The target was phosphoribosylaminoimidazole-succinocarboxamide synthase from Hahella chejuensis: MQKLEELYSGKAKSIFKTDDADLFVMEFRDDTSAFDGVKKAKLSRKGEVNNKFNAFIMSKLAEAGVPVHFVRLLSERESLVKRLQMIPVECVVRNVAAGSLCRRLGVREGMVLTPPTYELFLKNDELHDPMINEHHARAFGWATDAQLEEMKALTFKVNDILKALFDAAGMTLVDYKLEFGLIDGKVTLGDEFSPDGCRIWDKATGEKMDKDRFRQDLGDVIEYYEEVGRRLGVQF

The starting binder was a nanobody (VHH) of 115 residues: QVQLVESGGALVQPGGSLRLSCAASGFYYIPTYMRWYRQAPGKEREWVAGMIVIFGRTSYEDSVKGRFTISRDDARNTVYLQMNSLKPEDTAVYYCNVFAGRNYWGQGTQVTVSS

Structure prediction before any mutation:
Amino acid sequence: MQKLEELYSGKAKSIFKTDDADLFVMEFRDDTSAFDGVKKAKLSRKGEVNNKFNAFIMSKLAEAGVPVHFVRLLSERESLVKRLQMIPVECVVRNVAAGSLCRRLGVREGMVLTPPTYELFLKNDELHDPMINEHHARAFGWATDAQLEEMKALTFKVNDILKALFDAAGMTLVDYKLEFGLIDGKVTLGDEFSPDGCRIWDKATGEKMDKDRFRQDLGDVIEYYEEVGRRLGVQF
Amino acid sequence: QVQLVESGGALVQPGGSLRLSCAASGFYYIPTYMRWYRQAPGKEREWVAGMIVIFGRTSYEDSVKGRFTISRDDARNTVYLQMNSLKPEDTAVYYCNVFAGRNYWGQGTQVTVSS
Repeated sequence: MQKLEELYSGKAKSIFKTDDADLFVMEFRDDTSAFDGVKKAKLSRKGEVNNKFNAFIMSKLAEAGVPVHFVRLLSERESLVKRLQMIPVECVVRNVAAGSLCRRLGVREGMVLTPPTYELFLKNDELHDPMINEHHARAFGWATDAQLEEMKALTFKVNDILKALFDAAGMTLVDYKLEFGLIDGKVTLGDEFSPDGCRIWDKATGEKMDKDRFRQDLGDVIEYYEEVGRRLGVQF
Repeated sequence: QVQLVESGGALVQPGGSLRLSCAASGFYYIPTYMRWYRQAPGKEREWVAGMIVIFGRTSYEDSVKGRFTISRDDARNTVYLQMNSLKPEDTAVYYCNVFAGRNYWGQGTQVTVSS
């Protein structure tokens, strides 16, 4: 298997073609950004940590029957993934109120959400990934009804699995974002799951252990990413 | 990486026809919109025609409605703009635009309508 040209460059990851048309290489970079690119840095070792964290999480999800693009680790910063045609809709579940939900709805951070909330966001750089609903996605052709239904079902299945996993490890899974794509029409989990894309708090102290440490200048960003992984059983 | 390559721009007489092509490849996100824009000298770039890809639904700027037709070759991932009954005011550089999570632009192709 030979890595070929770069297909896509995101804020923190690069996607490369391979000599197998059905496989891509995902490279996890140290580039870090928040507030739509206003805050930027390179955080040493972030790419390696997120690569291994994602490999662990995607493997757990695959074992539980979630269709995932992840195939295997290739190197410290690279994973082999299945080629997906990515759906431009992000799916967010929130178990506890945090982040933009609090500002948008005037809700206090830390409020437990029963039932959890489900939100959709359009992947649109110029519009800064605005919040949408399923009616917008249908009307403007971003996803079909069947795709939206399956994405929702899979996102909540992921919540059931990961909420329990984090809880058993002494952590609260506060919220997270998922992205999906298609393999022969089948909705499949893509992108990544790492502390860059979710909020994770220490259950006993409430300490933030995710990318909010970067957003809020709390320090020890990668050290906390590693601590999250250590509690889950990730090998770094 | 996304590549958009426009072709088909030419000098043509008023009342004539021209077909522009935009070969598009390298998308990671599924394209949702395919559009044509144009920019005349000294003016802002303006939208001309668009398509919502999944439904094939088309729309047109009023001044070109009935004269221009946007279409797509799904197999070759190519977008076309058929321009009929051309007028001098259609003179512009025409740009292909594809939205797939972010906007991608071609380098443009010149259309000149004059005697």

The site spanned three regions. Binder CDR1 lay against a largely hydrophobic patch around target Y8, I15, F24 and M86, CDR2 met the stretch around target R138 to G141, and CDR3 ran alongside target N124 and the acidic D125 and E126. Residues are numbered sequentially along each chain, not by an antibody scheme. All structures and outcomes described here were computed, and remain plausible predictions untested by experiment.

Each mutant was built on and compared with the baseline, the best design up to that point.

## Mutant 1: Y28K and I54R

Binder Y28 rested against target L7, Y8, I15, F24 and M86, and binder I54 against target G141. If changed to lysine and arginine respectively, they were predicted to give a far worse binder. The mutant could not be placed reliably on the target. A charge in the hydrophobic patch was a plausible cause, although the two changes were not separated.

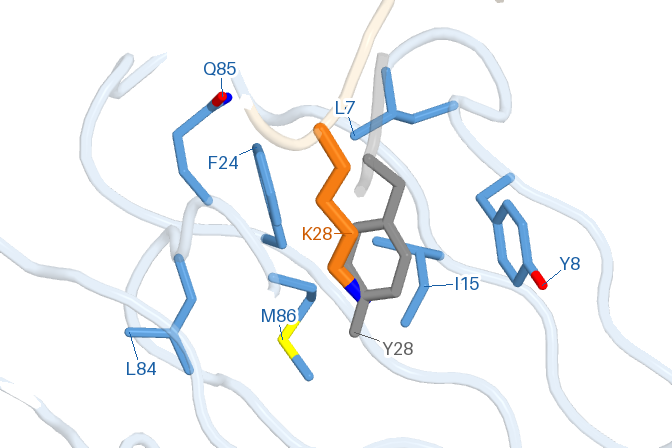
Y28K laid onto the earlier design's pose near target Y8, I15, F24 and M86, with the old side chain gray, the new one orange and target residues blue. These views use one predicted model apiece and draw its polar contacts as dashes; a bond that most other predictions lack is treated as absent in the text.

## Mutant 2: G101Y

Binder G101, in CDR3, made only a backbone hydrogen bond with target D125. With G101Y in place, predicted binding was stronger, and the mutant became the baseline. The tyrosine kept that bond and lay against target Y8, K123, N124 and D125, while binder R102 lost its contact with target Y8. The gain probably came from covering surface that glycine could not reach.

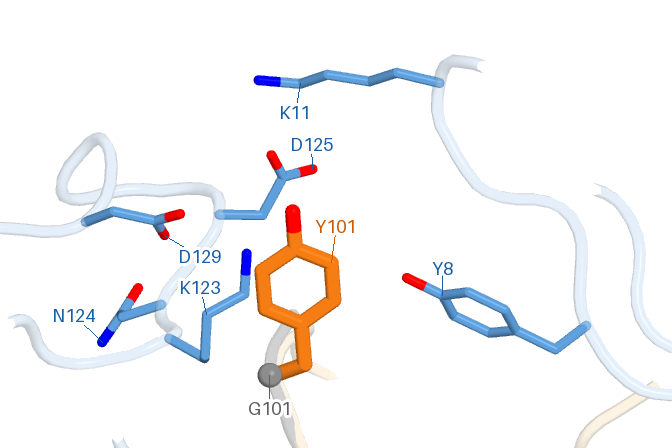
G101Y beside target Y8, K123, N124 and D125.

## Mutant 3: Y29R and N103Q

Binder Y29 touched target Y8, M86, P88 and K123 and hydrogen-bonded to target E179; binder N103 hydrogen-bonded to target E126. The prediction classed this mutant as strongly affinity-reducing. No dependable complex emerged. Arginine might have paired with target E179, but was perhaps a poor substitute for a ring set among hydrophobic groups and next to a lysine.

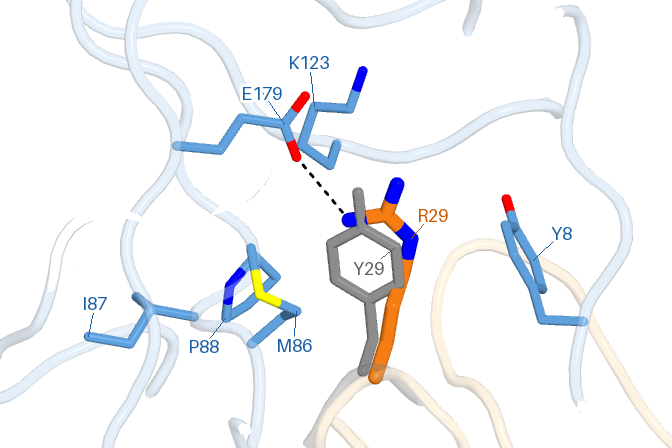
Y29R among target Y8, P88, K123 and E179.

## Mutant 4: I52K and F55T

In CDR2, binder I52 grazed target F140 and G141, and binder F55 leaned on target R138 and G141. When I52K and F55T were applied, contact with the target was expected to weaken greatly. The binding geometry was left uncertain. Either the loss of the ring or a positive charge in the region of target R138 may have contributed.

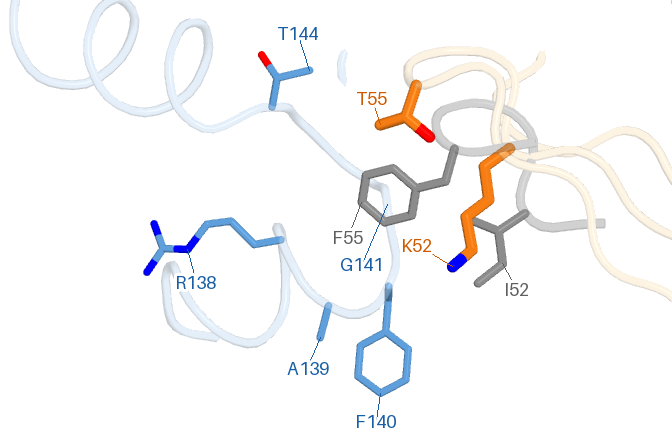
I52K and F55T beside target R138, A139, F140 and G141.

## Mutant 5: T32V and R102L

Binder T32 sat against target W142, and binder R102 formed a salt bridge with target D125. The modelled grip of the T32V and R102L variant loosened sharply, leaving no trustworthy arrangement to inspect. Leucine cannot form a salt bridge, which suggested one cause, though removing the threonine hydroxyl may also have mattered.

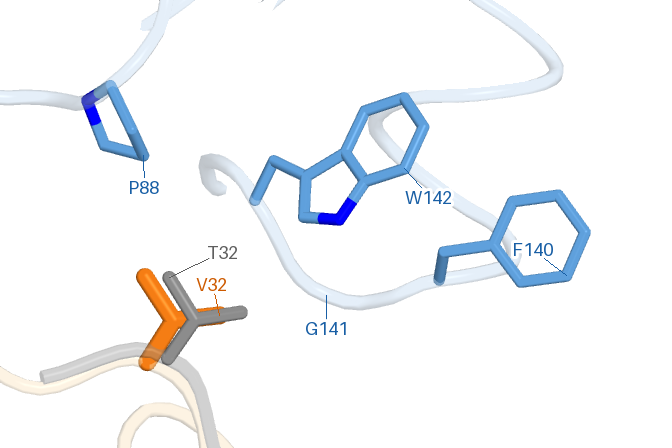
T32V near target P88 and W142.

## Mutant 6: Y28M and I30D

Binder Y28 contacted target Y8, I15 and M86, while binder I30 nestled among target Q85, M86, I87 and L182. If Y28M and I30D were made, the nanobody was predicted to bind far worse. Its position on the target was unresolved. Burying an aspartate among nonpolar side chains was probably costly, as was perhaps giving up the aromatic ring.

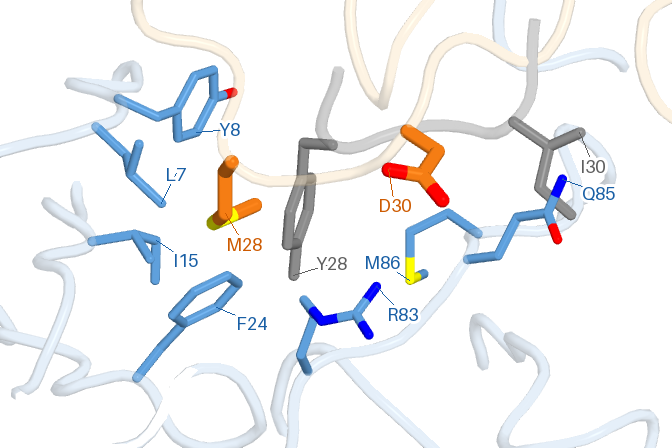
Y28M and I30D near target Y8, I15, F24, Q85 and M86.

## Mutant 7: Y101E and R102G

Binder Y101 covered target Y8 and K123 to D125, next to the salt bridge from binder R102. With Y101E and R102G in place, computed binding was weaker than for the baseline. The glutamate kept only the backbone bond to target D125, and the glycine made no lasting contact. Lost packing, the lost salt bridge, or both could have accounted for the decline.

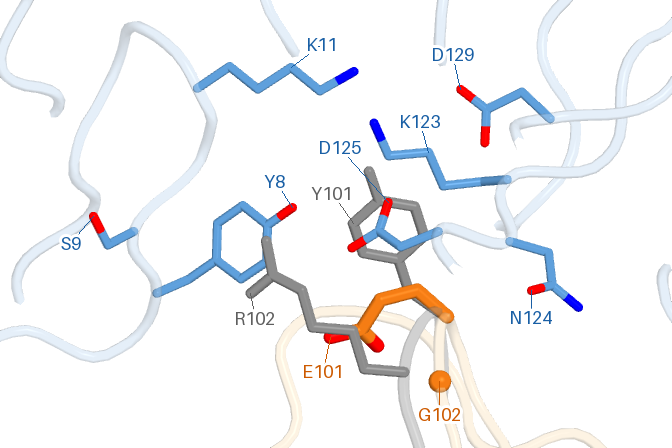
Y101E and R102G beside target Y8, K123, N124 and D125.

## Mutant 8: Y33H and F99Y

Binder Y33 hydrogen-bonded to target W142, and binder F99 rested on target N124. This mutant was classed as affinity-reducing in the prediction. The histidine only brushed target F140 and W142, while the new tyrosine kept its contact with target N124 and added a hydrogen bond. One hydrogen bond was thus traded for another, and the contacts offered no clear explanation.

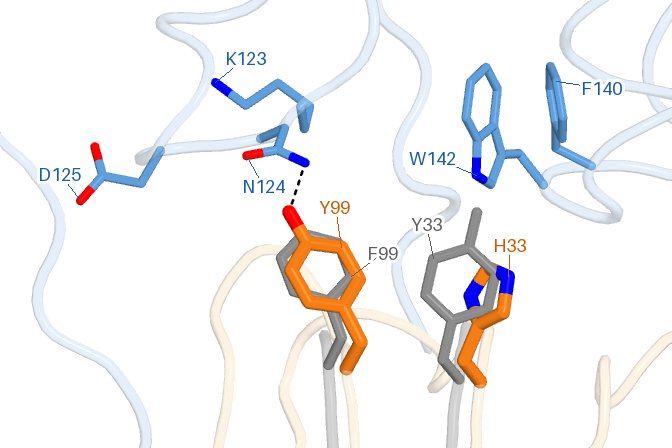
F99Y and Y33H near target N124, F140 and W142.

## Mutant 9: Y33E and F99M

The same binder residues, Y33 at target W142 and F99 at target N124, became glutamate and methionine. When these changes were applied, contact with the target was expected to strengthen, and both entered the baseline.

Binder E33 had no persistent partner and binder M99 only skimmed target N124, but binder T32 now reached target P88 and binder N103 settled against target E126. Removing two rings may have let neighbouring residues sit closer.

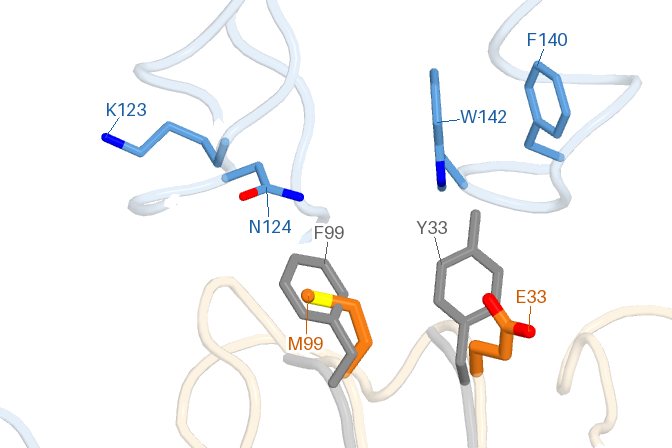
F99M and Y33E near target K123, N124, F140 and W142.

## Mutant 10: I52K and N103Q

Binder I52 lay at the fringe of target A139 to G141, and binder N103 touched and hydrogen-bonded to target E126. The predicted grip of the I52K and N103Q variant loosened greatly. The glutamine preserved both interactions and the lysine met target F140, while binder I54 lost contact with target T144. These small shifts did not explain so large a decline.

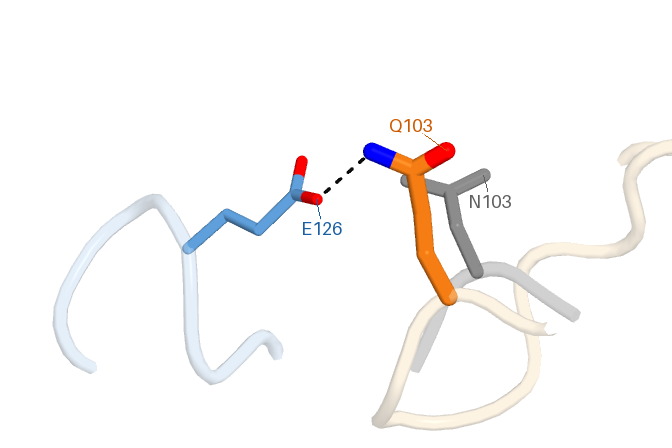
N103Q beside target E126.

## Mutant 11: I52K and M99F

Binder I52 and M99 made only glancing contact, with target A139 to G141 and target N124 respectively. If I52K was made together with the reversion M99F, the nanobody was expected to bind far worse. The lysine found no stable partner. The phenylalanine again rested on target N124, but binder N103 no longer lay against target E126, hinting that a ring at position 99 hindered the seating of CDR3.

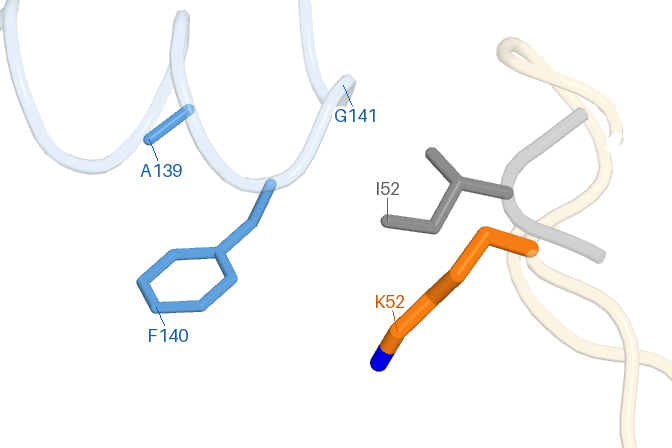
I52K near target A139, F140 and G141.

## Mutant 12: Y28K and T32W

Binder Y28 occupied the patch around target I15 and F24, and binder T32 touched target P88 and W142. With Y28K and T32W in place, predicted binding was far weaker than for the baseline. As with the earlier Y28K mutant, no credible binding mode was found. The lysine was again suspect, although tryptophan may also have been too large for the space held by threonine.

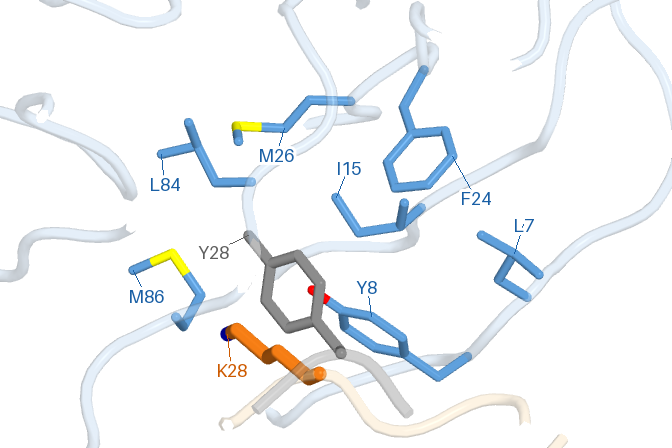
Y28K among target L7, Y8, I15, F24 and M86.

## Mutant 13: I52K

Binder I52, at the edge of target A139 to G141, was here changed alone. I52K was classed as affinity-reducing by the prediction. The lysine made no sustained contact, and binder I54 lost target T144 while gaining target W142, suggesting that the isoleucine helped to position CDR2. Mutants 10 and 11 fell further from the same baseline, so N103Q and M99F probably added costs of their own, at least alongside I52K.

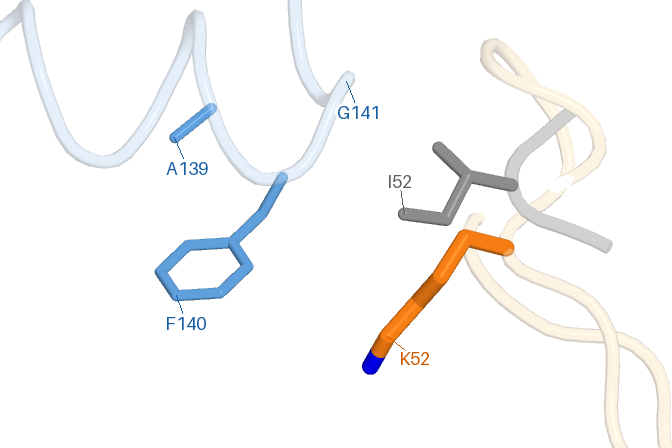
I52K beside target A139, F140 and G141.

## Mutant 14: F55Y and Y101E

Binder F55 touched target G141, and binder Y101 lay across target Y8 and K123 to D125. When F55Y and Y101E were applied, binding was predicted to strengthen, and this mutant became the baseline.

Binder Y55 rested on target R138 and G141 and hydrogen-bonded to the R138 backbone. Binder E101 retained contact with target Y8 and the backbone bond to target D125, despite approaching that residue's like charge. The new hydroxyl was a plausible source of the gain, but neither change was tested alone. Since glutamate was accommodated here, R102G became the likelier liability in mutant 7.

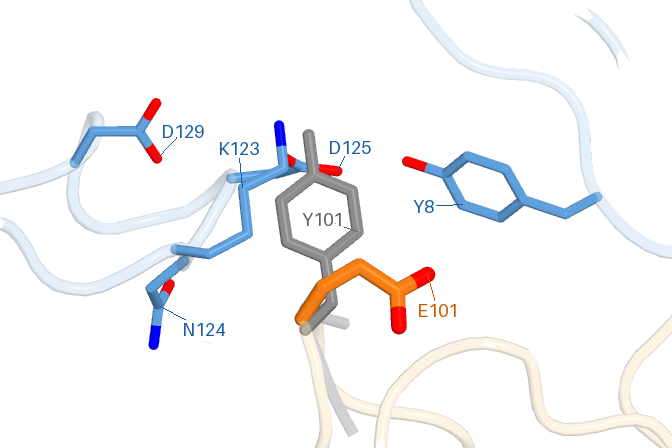
Y101E beside target Y8, K123, N124 and D125.

## Mutant 15: Y28W and R102L

Binder Y28 filled the hydrophobic patch, and binder R102 paired with target D125. The computed grip of the Y28W and R102L variant loosened severely. Tryptophan kept the tyrosine's contacts, whereas leucine touched target D125 without balancing its charge. Every mutant lacking this salt bridge had fared worse, which pointed to R102L, though strain from the larger ring could not be excluded.

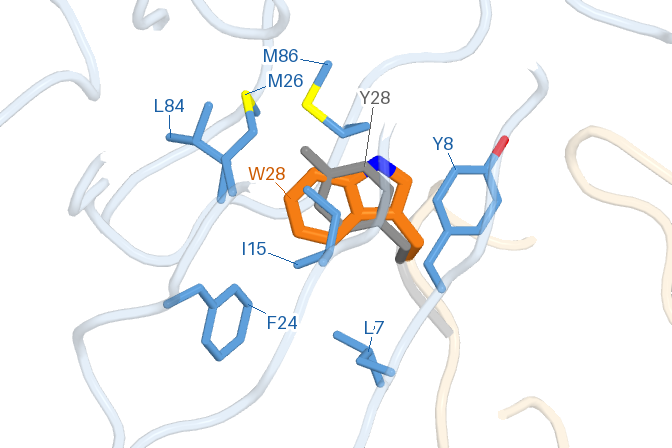
Y28W among target L7, Y8, I15, F24 and M86.

## Mutant 16: I30W

Binder I30 fitted among target Q85, M86, I87 and L182. If it was replaced by tryptophan, the nanobody was predicted to bind worse. The backbone bond to target M86 survived, but the side chain now met target Q85 and W142 and left its other partners. It was apparently too bulky for the recess.

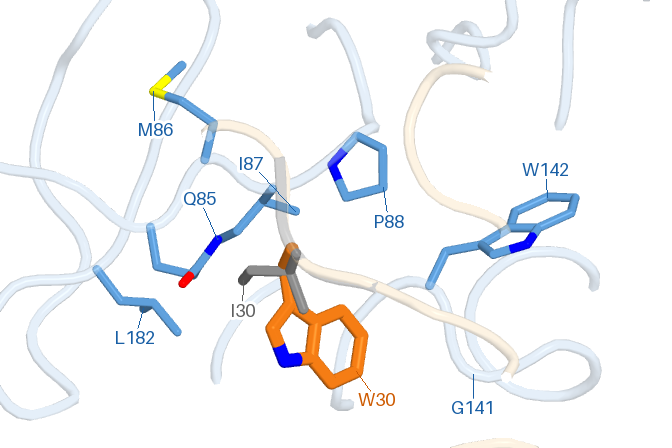
I30W near target Q85, M86, I87, W142 and L182.

## Mutant 17: I30P

Besides filling that recess, binder I30 bonded through its backbone to target M86. With I30P in place, modelled binding was far weaker than for the baseline. Proline touched only target M86, and the backbone bonds from binder positions 28 and 30 both disappeared, as did the contacts of binder Y29 and T32 with target P88. Lacking an amide hydrogen and constraining the chain, proline probably unseated much of CDR1.

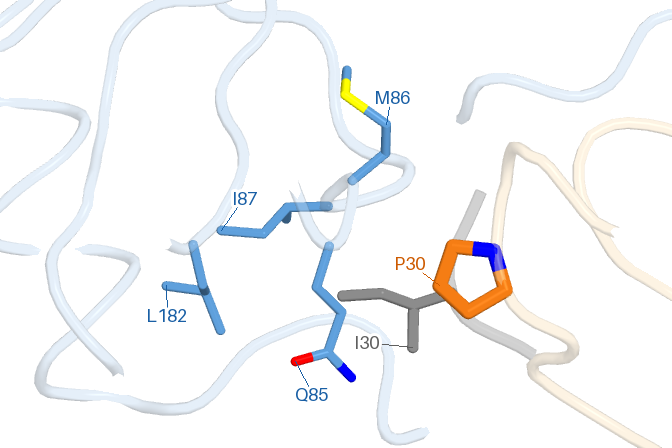
I30P near target Q85, M86, I87 and L182.

## The resulting design and the target's preferences

The best design was mutant 14, which carried Y33E, F55Y, F99M and G101E relative to the start and was predicted to bind far better: QVQLVESGGALVQPGGSLRLSCAASGFYYIPTEMRWYRQAPGKEREWVAGMIVIYGRTSYEDSVKGRFTISRDDARNTVYLQMNSLKPEDTAVYYCNVMAERNYWGQGTQVTVSS

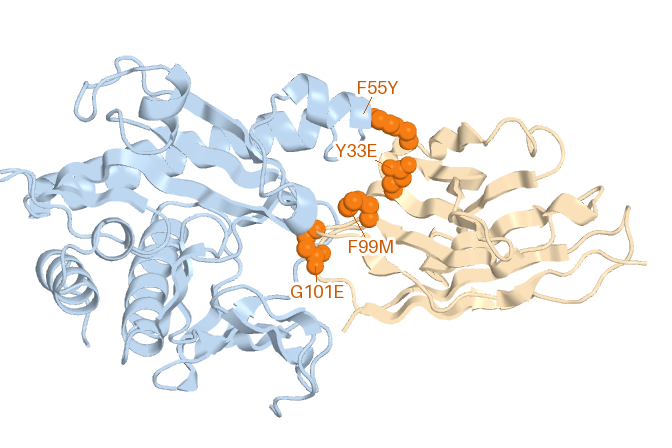
The final complex, with the target pale blue, the binder pale orange and side chains that differ from the start as orange spheres.

The predictions favored a binder anchored through CDR1, with backbone bonds from positions 28 and 30 to target M86. The preferred side chains were tyrosine at 28 on the hydrophobic patch, tyrosine at 29 reaching target E179, a compact aliphatic residue at 30 and a small one such as threonine at 32. In CDR2 they favored isoleucine at 52 and tyrosine at 55, bonded to the backbone of target R138. In CDR3 they favored a side chain at 101 that reached target Y8, arginine at 102 opposite target D125, and asparagine at 103 beside target E126. At binder positions 33 and 99, glutamate with methionine outperformed the aromatic pairs despite making less direct contact.

The predictions disfavored charged residues at binder positions 28 to 30, tryptophan or proline at 30, lysine at 52, and loss of the arginine at 102. Of these, only I30W, I30P and I52K were tested singly; the others were inferred from paired changes.